# Refining a minibinder against a bacterial protein kinase

The target was a non-specific serine/threonine protein kinase from Propionibacteriales, possibly a single domain of it, and the binder was a 71-residue miniprotein.

Target sequence: MWARAEWGALVQLQPSPVRVPFPVSFDSNELLMEFIDDGEGNAAPRLAQVRPDPEALDTLWRQFREIVLALAATGHTHGDLSPYNLLVAPGVDGSPHGQLVVIDLPQLVDVVVNPDGFDYLRRDIVNVATWFAARRAQADAESLFAEAVAVLY

Starting binder: GKRKYWLIIEVDAKDGKEILENFDKVVEEALEVLKRKGIKGMTKKKVEKSVLESVKENPKLPGPKLLIPIN

The predicted pose of the binder on its target:
Amino acid sequence: MWARAEWGALVQLQPSPVRVPFPVSFDSNELLMEFIDDGEGNAAPRLAQVRPDPEALDTLWRQFREIVLALAATGHTHGDLSPYNLLVAPGVDGSPHGQLVVIDLPQLVDVVVNPDGFDYLRRDIVNVATWFAARRAQADAESLFAEAVAVLY
Amino acid sequence: GKRKYWLIIEVDAKDGKEILENFDKVVEEALEVLKRKGIKGMTKKKVEKSVLESVKENPKLPGPKLLIPIN
Repeated sequence: MWARAEWGALVQLQPSPVRVPFPVSFDSNELLMEFIDDGEGNAAPRLAQVRPDPEALDTLWRQFREIVLALAATGHTHGDLSPYNLLVAPGVDGSPHGQLVVIDLPQLVDVVVNPDGFDYLRRDIVNVATWFAARRAQADAESLFAEAVAVLY
Repeated sequence: GKRKYWLIIEVDAKDGKEILENFDKVVEEALEVLKRKGIKGMTKKKVEKSVLESVKENPKLPGPKLLIPIN
């Protein structure tokens, strides 16, 4: 069931530095979790929906790199990552450019155990890196993939 | 701070079209979930709006769900 898988992933990632919605409760087909807002009561926009300036793009790319590496440190990748599965929320750390929040986690992939694990890792990186590169950010997907592989070992 | 939550309910439907075909039933079931969880301040009108918004989002989701924002 989707709700159980999402709950499990959210709970598993609580000790990590990856920001995800806080999992409040789970009951069968019902999940209660943190609403990530934009600071004004509306839903935080998805990365796909924002138009960051060059400084913000650089900052968000560095955060994305950190997310990939933090997931890899737990042996995982998202499994269906895209600019639609990253929210840009007000930063709890004071960042003026926002903070990425990872959502839609029920397909969290164990990279080493899954026979296609490295393909999922590469696809996750490329899907997001392509968005950054189209906006002229310095987004080196191959370098990030190599870094993530090194973290797994 | 003013903490908000998503209440996410997997629905027994094939897609958003089926949710709309069963709109009144889906709304009443969502209201019952809210009551059972002790969640206050959610009028029938607010739940109806959330169900309609959820239908718009369902083509992008891994399966049919209601996404109900809670204050």

The target site centered on strand residues V24, D27 and E30 through E34, bordered by helical W2 and A3 and loop residues M1, N29, F35, G41 and R46. The binder's first strand paired with the target's through backbone hydrogen bonds, while R36 and K37 on its first helix formed salt bridges with acidic target residues.

Every structure and outcome here was computed, and none was measured. Each step made one substitution in the binder and was compared with the template, the best design up to that point.

## 1. Y5->H

Y5, on the first strand, lay against target V24, L32 and M33. Histidine brought a large predicted loss of affinity. It still reached L32 and M33 but missed V24, and binder L7 lost contact with L32. The smaller, more polar ring probably covered this hydrophobic patch poorly.

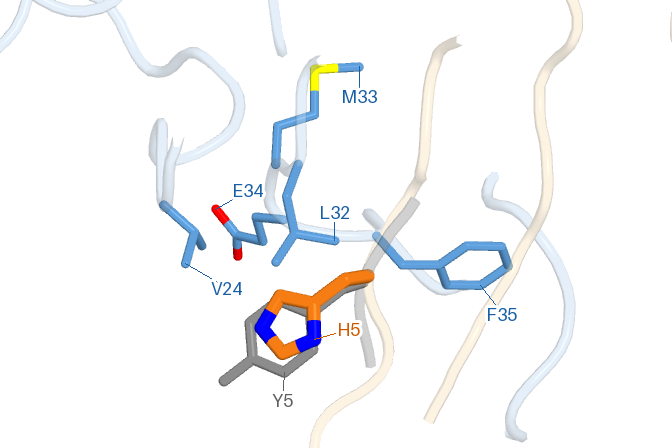
Y5->H beside target V24, L32, M33, E34 and F35, with the old side chain gray, the new one orange and target residues blue. Here and below, any dashes link polar atoms that lie close in one sampled model; a bond that most other predictions lack is treated as absent in the text.

## 2. V33->I

In the first helix, V33 rested on target E30. Isoleucine left predicted affinity essentially unchanged. It met the same residue, so the extra carbon apparently added little.

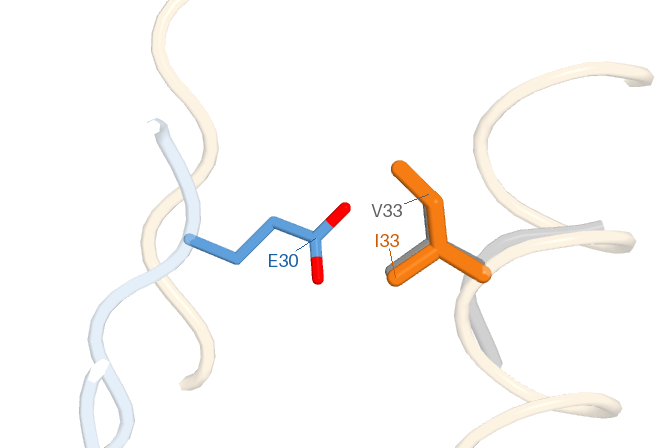
V33->I next to target E30.

## 3. K65->Y

K65, on the second strand, leaned on target W2. Tyrosine was expected to reduce affinity. It also touched W2, but binder E10 lost its hydrogen bond to the W2 backbone, suggesting that the ring disturbed a neighboring polar contact.

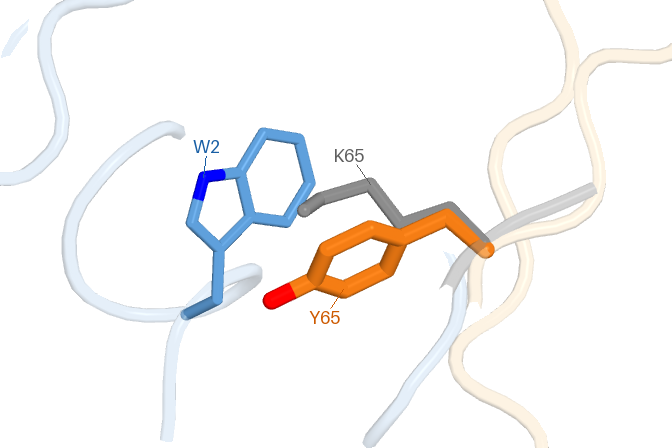
K65->Y next to target W2.

## 4. P62->M

The loop residue P62 only grazed target W2. No appreciable change in affinity was predicted for methionine. It contacted target D104, P106 and Q107, including a backbone hydrogen bond to D104, and binder K65 formed a salt bridge with D104. A broader footprint did not by itself improve the design.

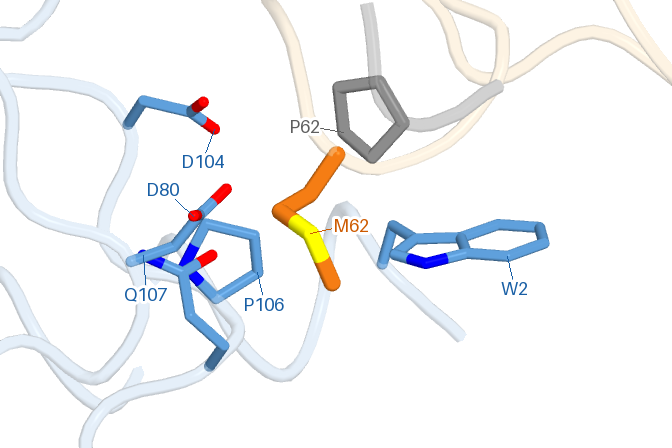
P62->M with target W2, D80, D104, P106 and Q107.

## 5. P64->I

P64, in the second strand, had no lasting contact with the target. Isoleucine produced a large predicted gain in affinity and entered the template.

It made no lasting contact either, but the interface shifted. Binder L61, L67 and E10 gained contacts with target W2, F35 and M1, respectively. Binder K65 left W2, while P69 left F35 and K4 lost its backbone pairing with it. Proline lacks a backbone NH and fits strands poorly, whereas isoleucine favors them, so a better-formed strand was a plausible cause.

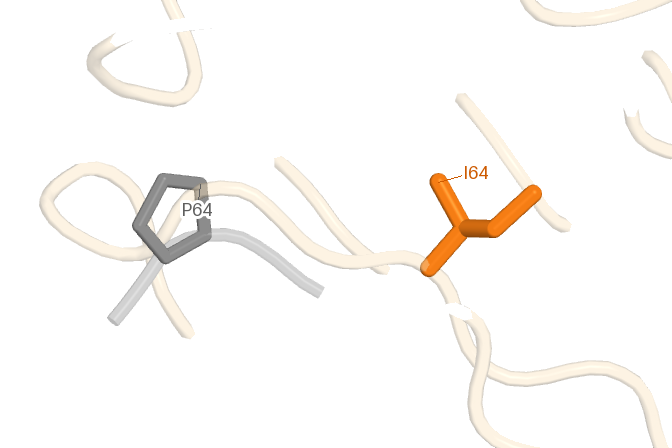
P64->I, with the old binder laid onto the new pose and no target residue close enough to draw.

## 6. E57->H

E57, in the second helix, brushed target R46. The predicted effect of histidine was neutral. It made a backbone hydrogen bond to R46, apparently of little net value.

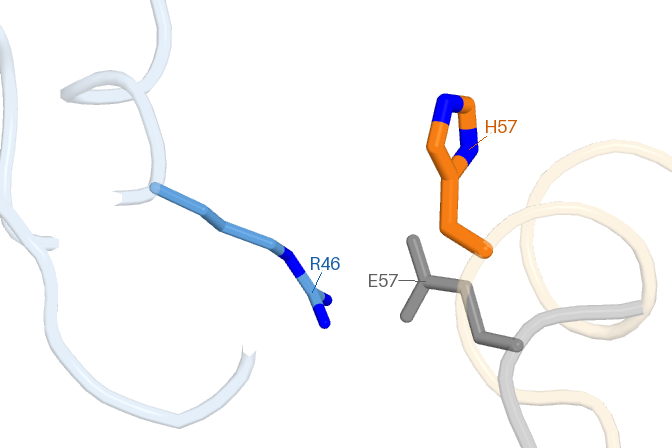
E57->H near target R46.

## 7. I9->V

On the first strand, I9 made only glancing contact with target N29 and E30. Shortening it to valine was expected to reduce affinity. Valine rested on E30, and binder K4 regained its pairing with target F35, so the contacts did not explain the loss. Isoleucine may have supported the binder's own core.

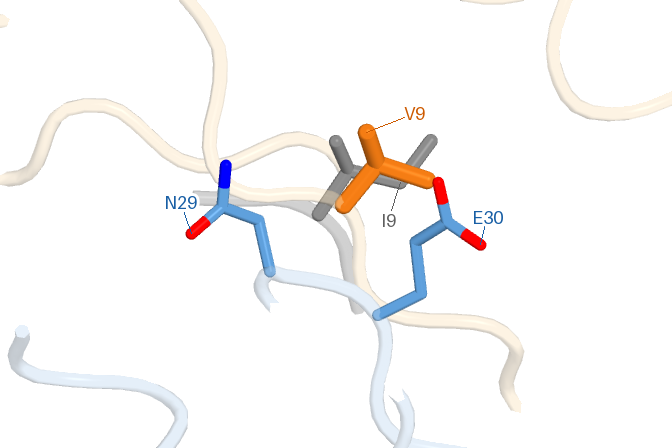
I9->V beside target N29 and E30.

## 8. E10->S

E10 lay against target M1 and W2, hydrogen-bonded to the backbone of W2 and A3, and used its own backbone to bond with N29. With serine came a predicted loss of affinity. All of these interactions faded to marginal contact, probably because serine was too short to anchor this end of the strand.

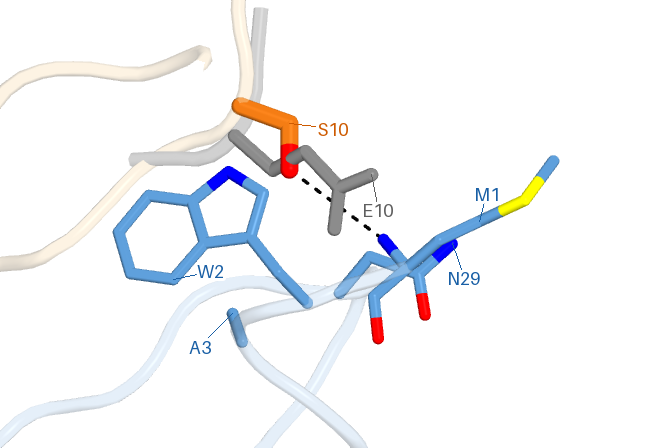
E10->S with target M1, W2, A3 and N29.

## 9. E57->K

The template still had E57, lightly touching target R46. Reversing its charge made little difference to predicted affinity. Lysine found no stable partner, and together with the histidine result this suggested a tolerant position in this template.

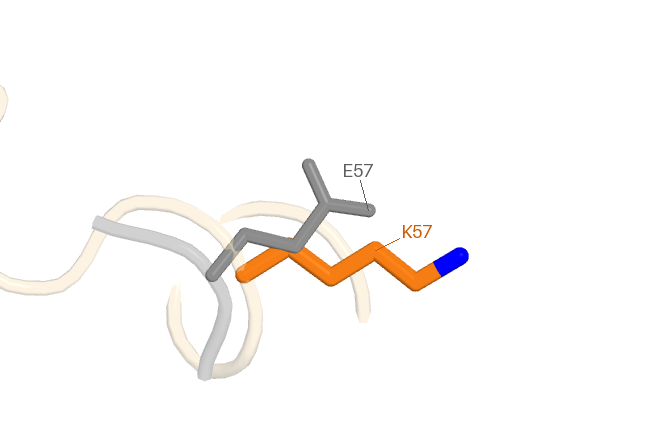
E57->K, with the old binder laid onto the new pose and no target residue within drawing range.

## 10. I9->R

Here I9, at the fringe of target N29 and E30, became arginine. The substitution was expected to reduce affinity, even though arginine lay along E30 and formed a salt bridge with it. Both replacements at this position increased contact with E30 yet fared worse, consistent with a structural role for isoleucine.

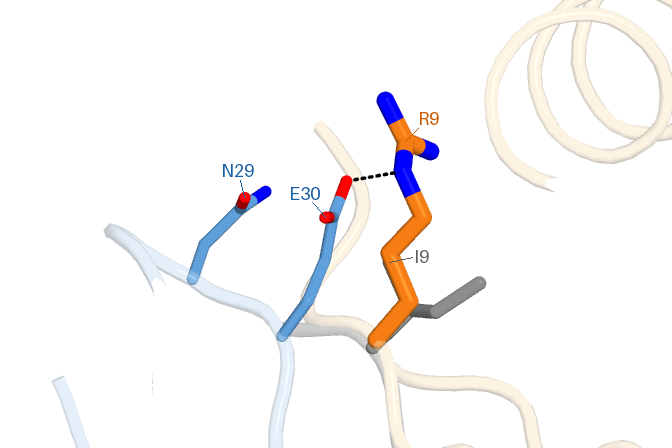
I9->R beside target N29 and E30.

## 11. P69->E

In this template, the second-strand residue P69 stood clear of the target. Glutamate was expected to enhance affinity and joined P64->I in the template. It also stayed clear, and binder Y5 lost contact with target M33, so the interface offered no explanation. Removing another proline may have helped the strand.

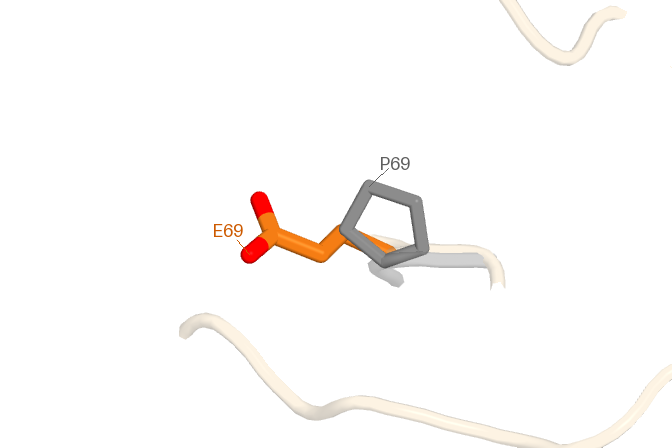
P69->E, with no target residue near enough to show.

## 12. L7->T

L7, on the first strand, sat against target L32. A large predicted loss of affinity followed its replacement with threonine. The shorter, polar side chain scarcely reached target L31 and L32. A new hydrogen bond from binder E29 to target N29 apparently could not make up for the missing hydrophobic contact.

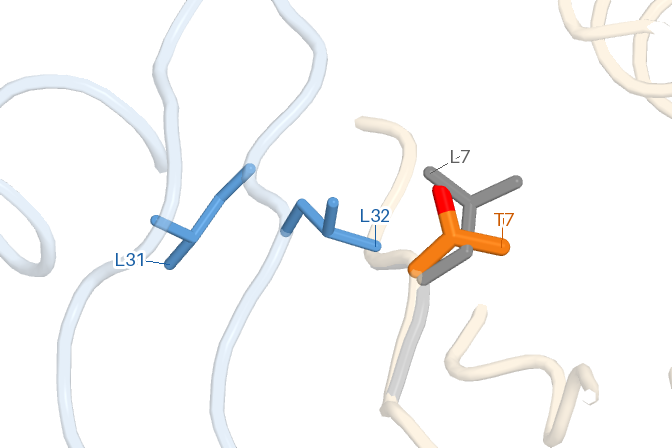
L7->T beside target L31 and L32.

## 13. I70->A

I70, in the terminal loop, skimmed target L32. Predicted affinity held steady with alanine. The contact disappeared, suggesting that it had contributed little.

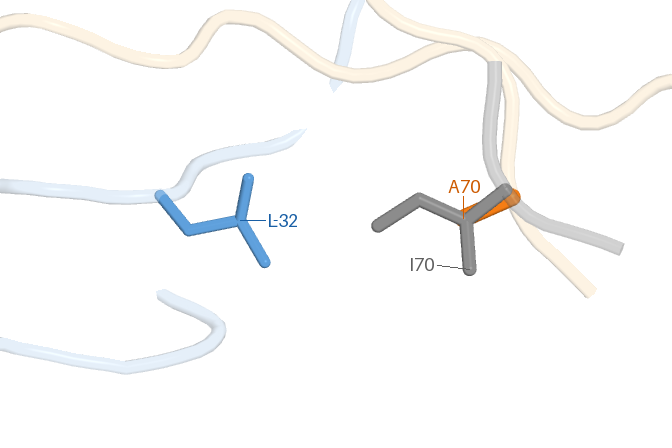
I70->A near target L32.

## 14. I68->Q

From the second strand, I68 pressed against target L32. Glutamine gave a predicted loss of affinity. It made no stable contact, although binder K4 recovered its pairing with target F35 and Y5 its contact with M33. As in step 12, a polar side chain was probably a poor partner for L32.

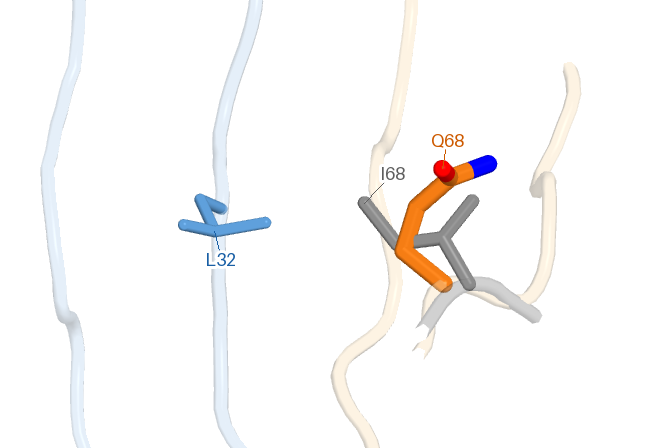
I68->Q near target L32.

## 15. G63->L

G63, in the second strand, had no persistent target contact. Leucine yielded a predicted gain in affinity and was carried forward with P64->I and P69->E.

It settled against target W2 as binder P62 moved off, and binder E57 formed a salt bridge with target R46. Leucine likely helped by covering the tryptophan ring and perhaps by stiffening a flexible backbone.

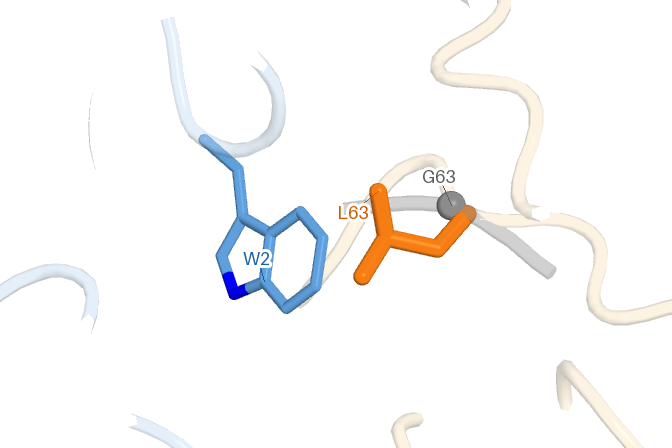
G63->L next to target W2.

## 16. K4->H

K4, on the first strand, rested on target F35, paired with its backbone and hydrogen-bonded to the backbone of G41. Histidine was expected to leave affinity about the same. Only the packing against F35 remained, so the hydrogen bonds at this end seemed dispensable.

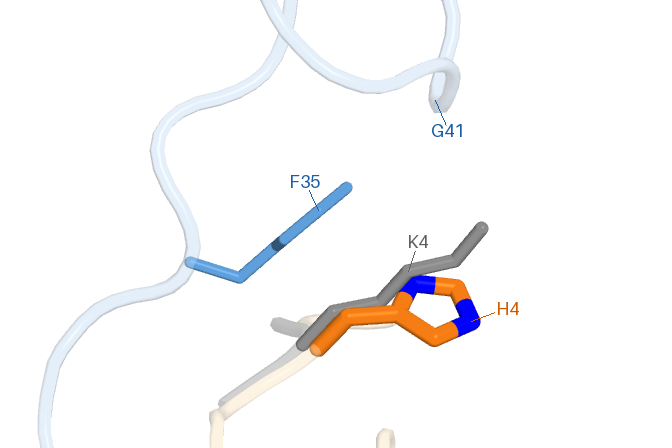
K4->H with target F35 and G41.

## 17. I8->S

I8 nestled against target W2, L31 and M33 and paired with the L31 backbone. Serine was expected to reduce affinity. It kept its interactions with L31 but lost W2 and M33, and binder E10 lost a hydrogen bond to target N29. Binder W6 gained contacts with target P21, I36 and L87, but these apparently did not compensate for removing a central hydrophobic side chain.

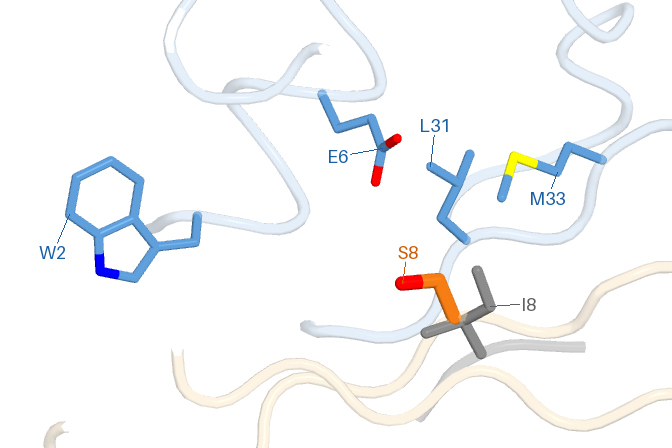
I8->S with target W2, E6, L31 and M33.

## The final design

The best design carried G63->L + P64->I + P69->E, all in the second strand. It showed a large predicted gain in affinity over the start, and its interface was modelled with confidence.

Final binder: GKRKYWLIIEVDAKDGKEILENFDKVVEEALEVLKRKGIKGMTKKKVEKSVLESVKENPKLPLIKLLIEIN

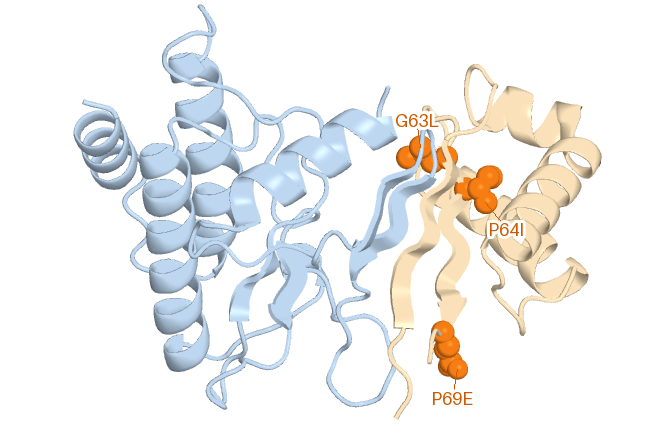
The final complex, with the target pale blue, the binder pale orange and side chains that differ from the start as orange spheres.

## What the target wanted from a binder

The predictions favored a strand paired with the target's edge and flanked by hydrophobic side chains. Binder Y5 covered target V24, L32 and M33, L7 and I68 supplied aliphatic partners for L32, and I8 and L63 met W2. E10 provided a long polar side chain that reached the target's N-terminal backbone. Binder W6, against target M33 and F35, and the salt bridges from R36 to D27 and E30 and from K37 to E30 persisted but were never varied.

The predictions also favored residues that probably supported the binder's fold: isoleucine at 9 and 64, and glutamate over proline at 69. Positions 4, 33, 57, 62 and 70 tolerated the substitutions tried. The changes to avoid were smaller or more polar side chains at 5, 7, 8 and 68, a short one at 10, tyrosine at 65, and trading I9 for a salt bridge.